# Side chains at a minibinder interface with eIF5A

The target is eukaryotic translation initiation factor 5A (eIF5A).

Target sequence: MADNLDDSHFETGDSGASATYPMQCSALRKNGFVMLKSRPCKIVEMSTSKTGKHGHAKVHLVGIDIFTGKKYEDICPSTHNMDVPHVKREDYQLTDISDDDYLSLMSDNGELREDLKVPDGEVGGTVRAEHAAGKDILCTVLKSCGEEVVIAVKTNTALDK

Starting binder sequence: SEEALREAFDDYKFIIDQYILGKNEDVLEVAEFFMEVAKERGNEEGYDYFKRKYEEVMRERAQ

All structures and binding changes here are computed predictions, and none is confirmed by measurement.

## Positions across the binder's helices

Compared with the starting design, our reference, Phe33→Ser/Tyr49→Arg is computed to be negative for binding. The edits replace aromatic rings in binder helices 2 and 3 with a small polar group and a charged one. Neither design is placed reliably on the target, so no particular contact can explain the loss.

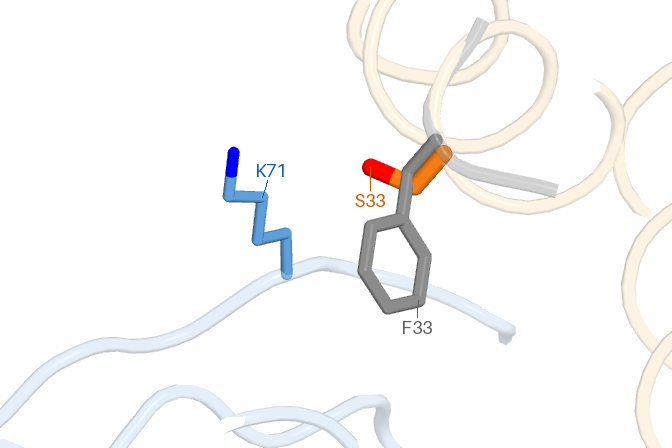
Binder edit Phe33→Ser near target Lys71, with the designs superimposed, the old side chain gray, the new one orange and the target residue blue. These views use one predicted model apiece and draw its polar contacts as dashes; the description keeps to bonds found in a majority of the models.

With Asp11→Arg/Arg52→Lys, predicted affinity falls. The first edit reverses a charge on helix 1, while the second keeps a positive charge on helix 3. Reversal is the larger chemical change, but the pairing leaves the cause open.

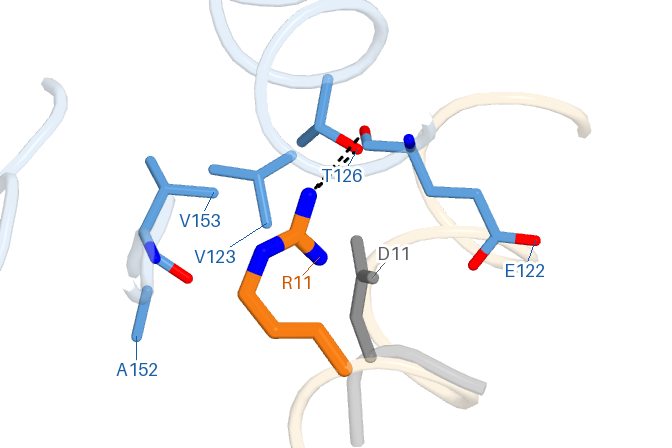
Binder edit Asp11→Arg in superimposed designs, with target Glu122, Val123 and Ala152.

Ile15→Val/Lys53→Asn is predicted to destabilize the complex. Valine trims a carbon from a hydrophobic side chain on helix 1, and asparagine removes a charge from helix 3. Without a dependable binding geometry, neither edit can be tied to a target residue.

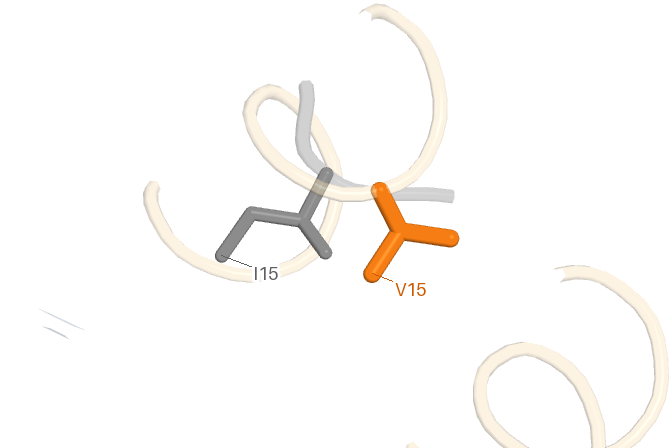
Binder edit Ile15→Val in superimposed designs, with no target residue near enough to draw.

After Glu7→Arg/Asp26→Asn, the modelled affinity is lower. Helices 1 and 2 each lose an acidic group, making the binder less negative. An electrostatic cost is possible, though the placement is too uncertain to show one.

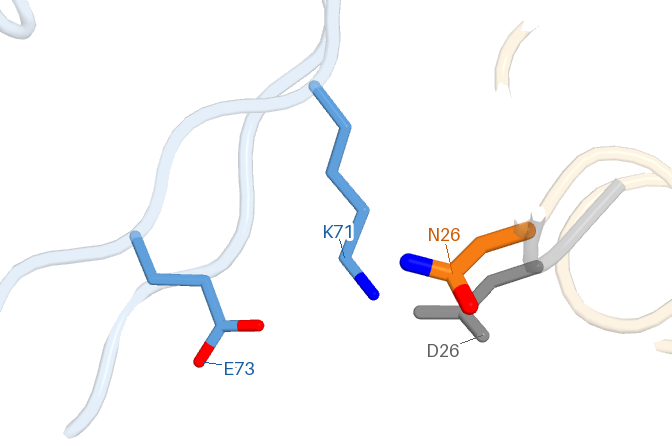
Binder edit Asp26→Asn, with target Lys71 and Glu73.

Versus the reference, Gln18→Asn/Tyr49→Asn is expected to be the weaker binder. The amide on helix 1 loses reach, and helix 3 again loses its Tyr49 ring. Both replacements of Tyr49 come with another edit, so its own importance remains unsettled.

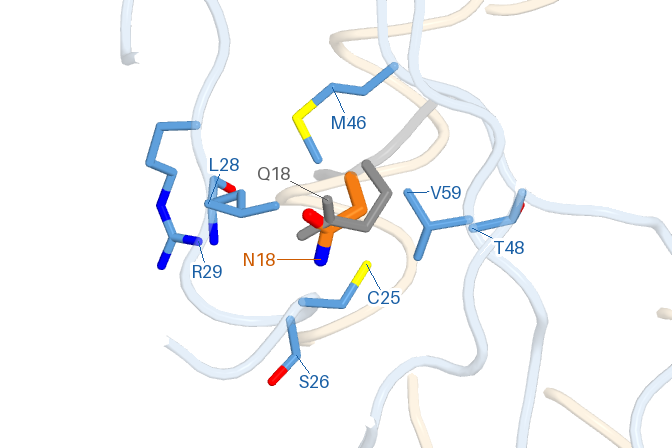
Binder edit Gln18→Asn in superimposed designs, with target Cys25, Leu28, Arg29 and Met46.

For Phe14→Val/Leu21→Val, predicted binding is lower. Valine offers less hydrophobic surface than either original residue, and its branching close to the backbone suits a helix poorly. Either effect on helix 1 could contribute.

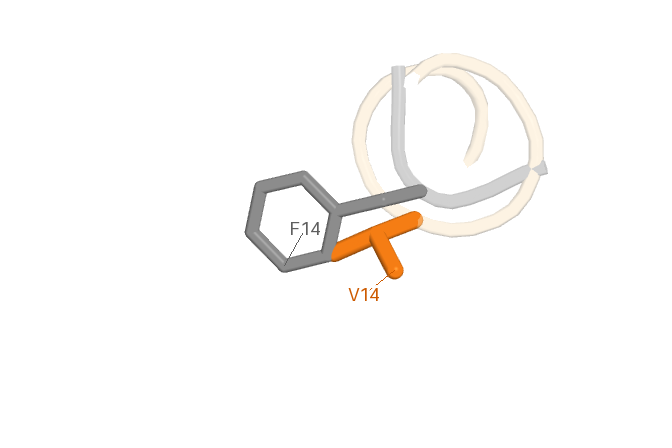
Binder edit Phe14→Val in superimposed designs, with no target residue within drawing range.

Asp17→Ala/Leu21→Phe is computed to be negative for binding. Helix 1 loses a charge and gains a bulky ring, again with no trustworthy contacts to interpret. The starting design remains the reference.

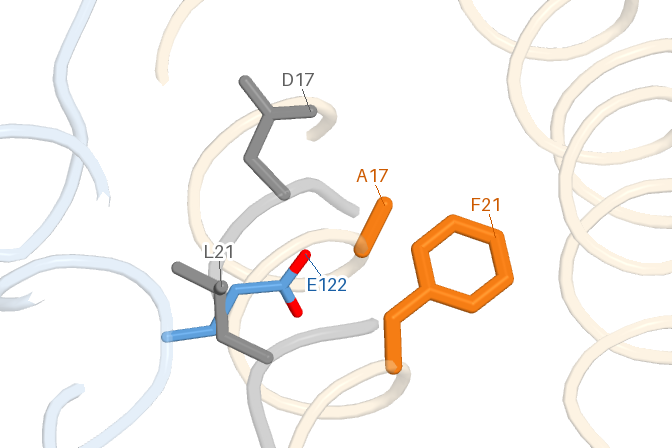
Binder edits Asp17→Ala/Leu21→Phe in superimposed designs, with target Glu122.

## The target strands around Gly69 and Lys42

With Tyr19→Met/Asn24→Tyr, predicted affinity rises sharply, and the binder now has a well-defined position on the target. Met19 on helix 1 rests against target Ile64 and Gly69, while Tyr24 in the following loop covers target Gly69 and Lys70.

Glycine has no side chain, so neighbors can approach its backbone closely. Flexible methionine may fit here better than a rigid ring, while the new tyrosine offers a broad face to the backbone and lysine's hydrocarbon stem. The edits share the credit, and both enter the new reference.

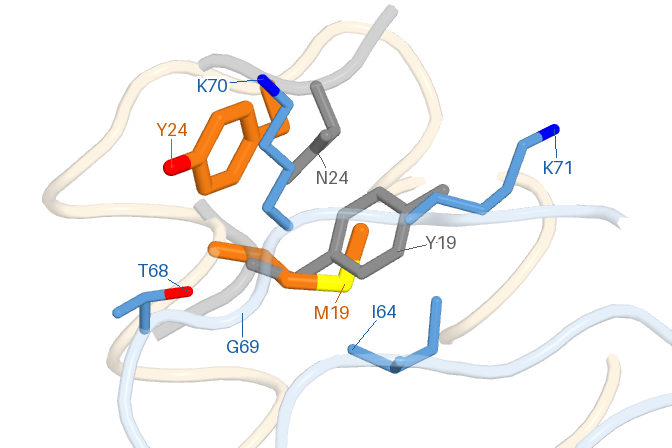
Binder edits Tyr19→Met/Asn24→Tyr, with target Ile64, Gly69 and Lys70.

Asp11→Leu/Tyr12→Asn is predicted to destabilize the complex greatly. In the reference, binder Asp11 forms salt bridges with target Lys42 and Arg89, and binder Tyr12 hydrogen-bonds to target Asn31 while leaning on Lys42. The variant no longer has a reliable placement. Removing the charge and the ring together may leave this stretch poorly anchored, and the pair is set aside.

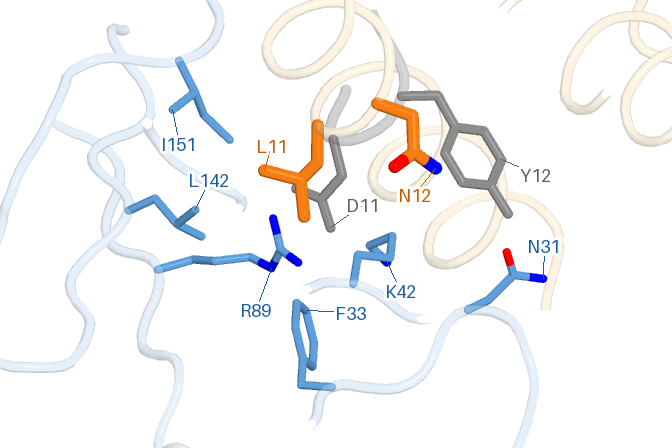
Binder edits Asp11→Leu/Tyr12→Asn in superimposed designs, with target Asn31, Lys42 and Arg89.

After Tyr12→Asn/Gly22→Asn, the modelled affinity is much higher. Binder Asn12 keeps tyrosine's contacts and adds a hydrogen bond to target Lys42. At the end of helix 1, where glycine makes no lasting contact, Asn22 hydrogen-bonds to the backbone of target Thr68.

Elsewhere, binder Gln18 gains a hydrogen bond to the backbone of target Phe67, and binder Phe33 and Phe34 meet target Asn31 and Lys42, respectively. Binder Asp11 lets go of Lys42, and binder Tyr49 loses its packing against target Glu122. The new hydrogen bonds and ring contacts plausibly outweigh these losses. Both edits join the reference. Notice that Tyr12→Asn appears in both a large loss and a large gain, so its partner edit matters.

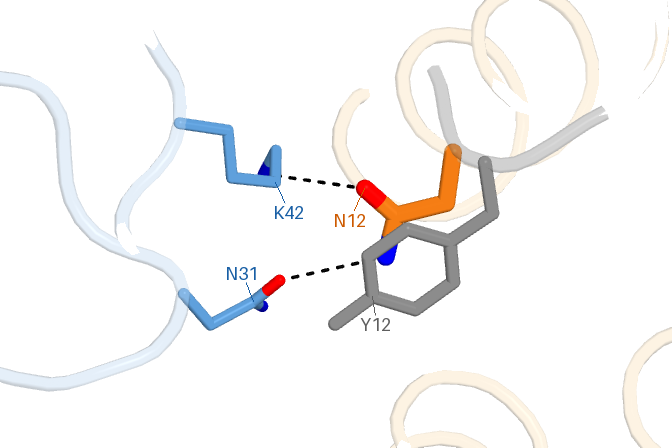
Binder edit Tyr12→Asn, with target Asn31 and Lys42.

## Binder helix 2 and the preceding loop

Versus the reference, Asp26→Lys/Phe33→Ala is expected to be a far weaker binder. Binder Asp26 forms a salt bridge with target Lys71, and lysine puts a like charge there instead. Binder Phe33 lies across target Lys30, Asn31 and Val44, contacts that alanine cannot maintain. Binder Asn12 and Gln18 also lose interactions, although Asp11 regains its bridge to target Lys42. Repulsion and lost packing probably both contribute, and the reference stands.

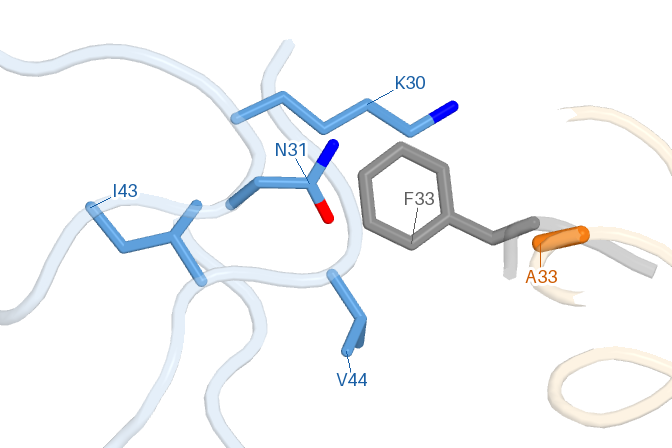
Binder edit Phe33→Ala, with target Lys30, Asn31 and Val44.

For Lys13→Leu/Tyr24→Leu, predicted binding is much lower. Binder Lys13 only grazes target Val123, and Leu13 has no persistent partner. Binder Leu24 still touches target Lys70 but leaves Gly69. The binder shifts, and its Gln18 and Tyr49 lose their hydrogen bonds to target Phe67 and Glu122. This suggests that a flat ring helps seat the loop, though an effect from position 13 cannot be excluded. Neither edit is kept.

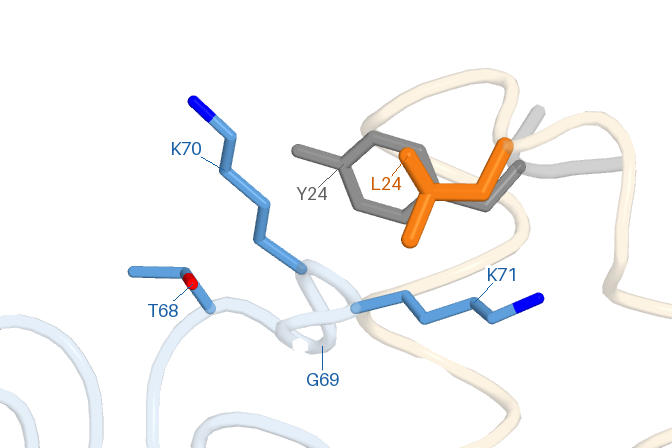
Binder edit Tyr24→Leu, with target Thr68, Gly69, Lys70 and Lys71.

## Binder helix 1 along target Arg89 and Ile151

Against the reference, Glu7→Asp/Phe14→Tyr is computed to be about flat for binding. The shorter acid still forms a salt bridge with target Arg89, and tyrosine occupies the same hydrophobic patch of target Phe67, Val149 and Ile151. Preserving the charge and the ring appears sufficient, even though binder Gln18 loses its hydrogen bond. The reference is unchanged.

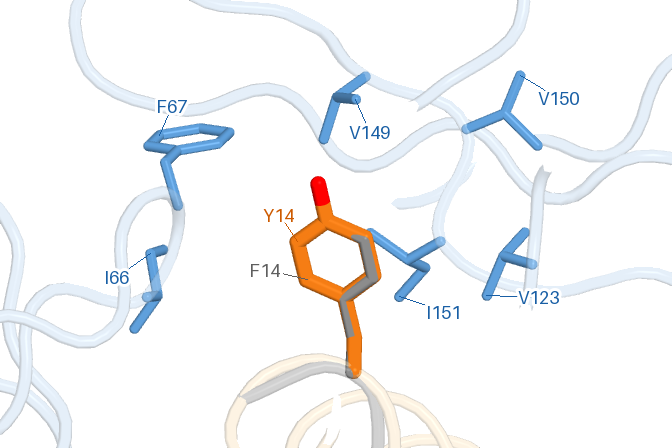
Binder edit Phe14→Tyr, with target Phe67, Val149 and Ile151.

With Asp11→Leu/Asn12→His, predicted affinity stays roughly where it is. Binder position 11 trades its salt bridge with target Arg89 for hydrophobic contact with target Phe33 and Leu142. Histidine keeps the hydrogen bond to target Asn31 but not the one to Lys42. Elsewhere, binder Asp17 meets target Glu122, while binder Ile15, Gln18 and Phe34 give up some contact. Gains and losses seem to cancel, and the variant is not carried forward.

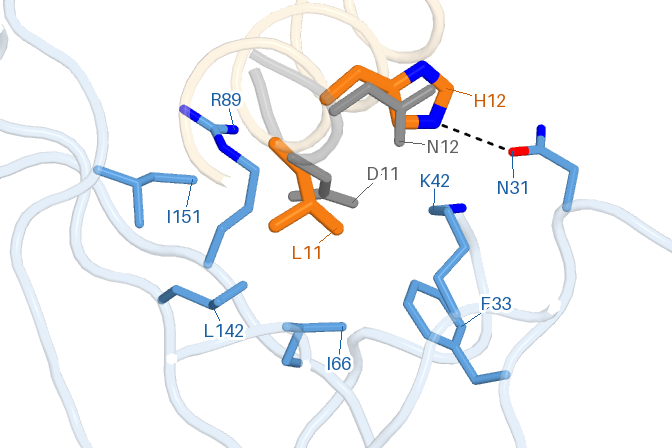
Binder edits Asp11→Leu/Asn12→His, with target Asn31, Phe33, Lys42, Arg89 and Leu142.

Phe14→Met/Phe33→Asn is predicted to destabilize the complex severely. Binder Met14 touches target Ile66 and Ile151 but loses Phe67 and Val149. Binder Asn33 merely brushes target Lys30, leaving Asn31 and Val44. Binder Asn12 and Ile15 also lose contacts, and gains at Asp11, Gln18 and Tyr49 apparently cannot compensate. Lost aromatic packing is the likely cause, though the rings' separate shares are unknown. The reference stands.

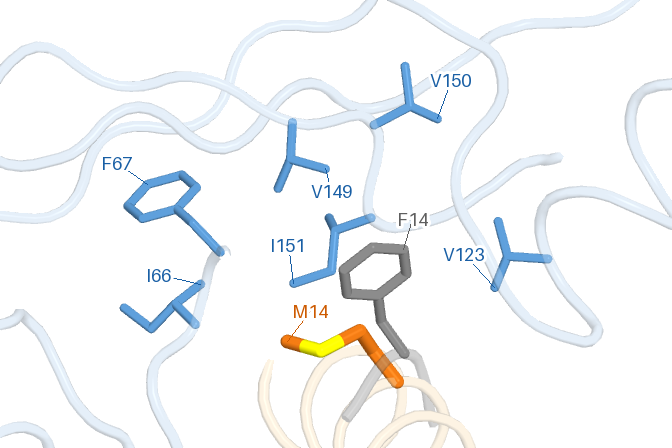
Binder edit Phe14→Met, with target Ile66, Phe67, Val149 and Ile151.

After Glu3→Arg/Asp11→Leu, the modelled affinity is about the same. Binder Glu3 has no consistent partner, whereas Arg3 brings a like charge near target Arg89. Leu11 again gives up the salt bridge, this time nestling among target Phe10, Phe33, Ile66 and Leu142.

Binder helix 2 gains contact with target Leu5, while binder Asn12, Phe34 and Tyr49 lose interactions. Added packing may offset the electrostatic cost, and neither edit is kept. Leucine is evidently tolerable at position 11 in this background, so the large loss with Asp11→Leu/Tyr12→Asn probably depends on context.

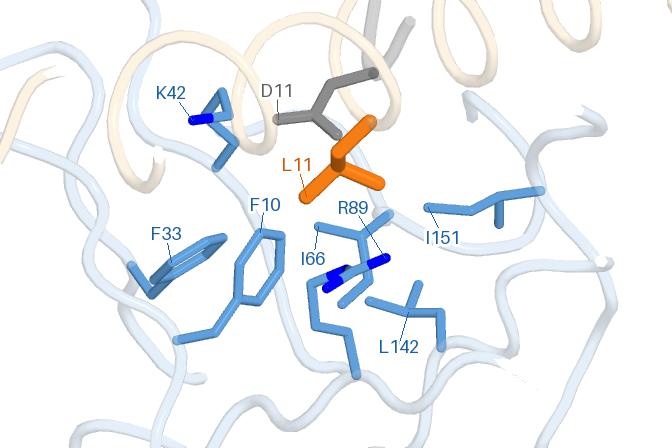
Binder edit Asp11→Leu, with target Phe10, Phe33, Ile66, Arg89 and Leu142.

## The interface as a whole

The best design carries Tyr12→Asn/Tyr19→Met/Gly22→Asn/Asn24→Tyr. Its interface is modelled with confidence, and it is predicted to bind far better than the start.

Final binder sequence: SEEALREAFDDNKFIIDQMILNKYEDVLEVAEFFMEVAKERGNEEGYDYFKRKYEEVMRERAQ

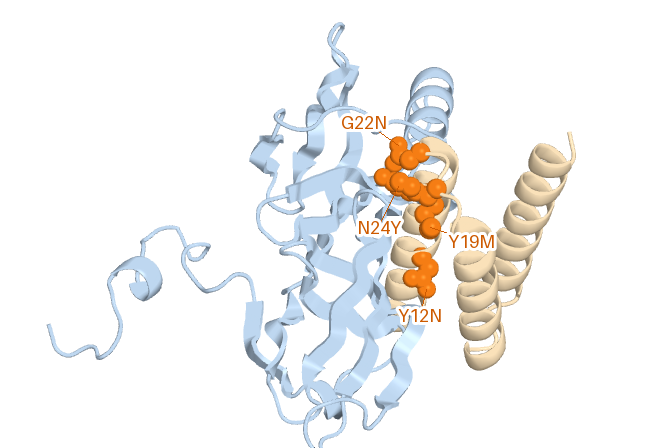
The whole final complex, with the target pale blue, the binder pale orange and side chains that differ from the start as orange spheres.

The predictions favor broad hydrophobic contact. They support an aromatic ring at binder position 14 against target Phe67, Val149 and Ile151, and another at binder position 33 against target Lys30, Asn31 and Val44. Binder Met19 and Tyr24 together cover the surface around target Gly69.

Around this packing, they favor short amides at binder positions 12 and 22, hydrogen-bonding to target Asn31 and Lys42 and to the Thr68 backbone, respectively. Acids at binder positions 7 and 26 complement target Arg89 and Lys71. Binder position 11 can accept aspartate or leucine in the final background, and the hydrogen bond from binder Gln18 appears dispensable.

The predictions disfavor replacing the rings at binder positions 14, 24 and 33 with smaller, nonaromatic side chains, or placing a positive charge opposite target Lys71. Because every variant pairs its edits, each single-position preference remains an inference.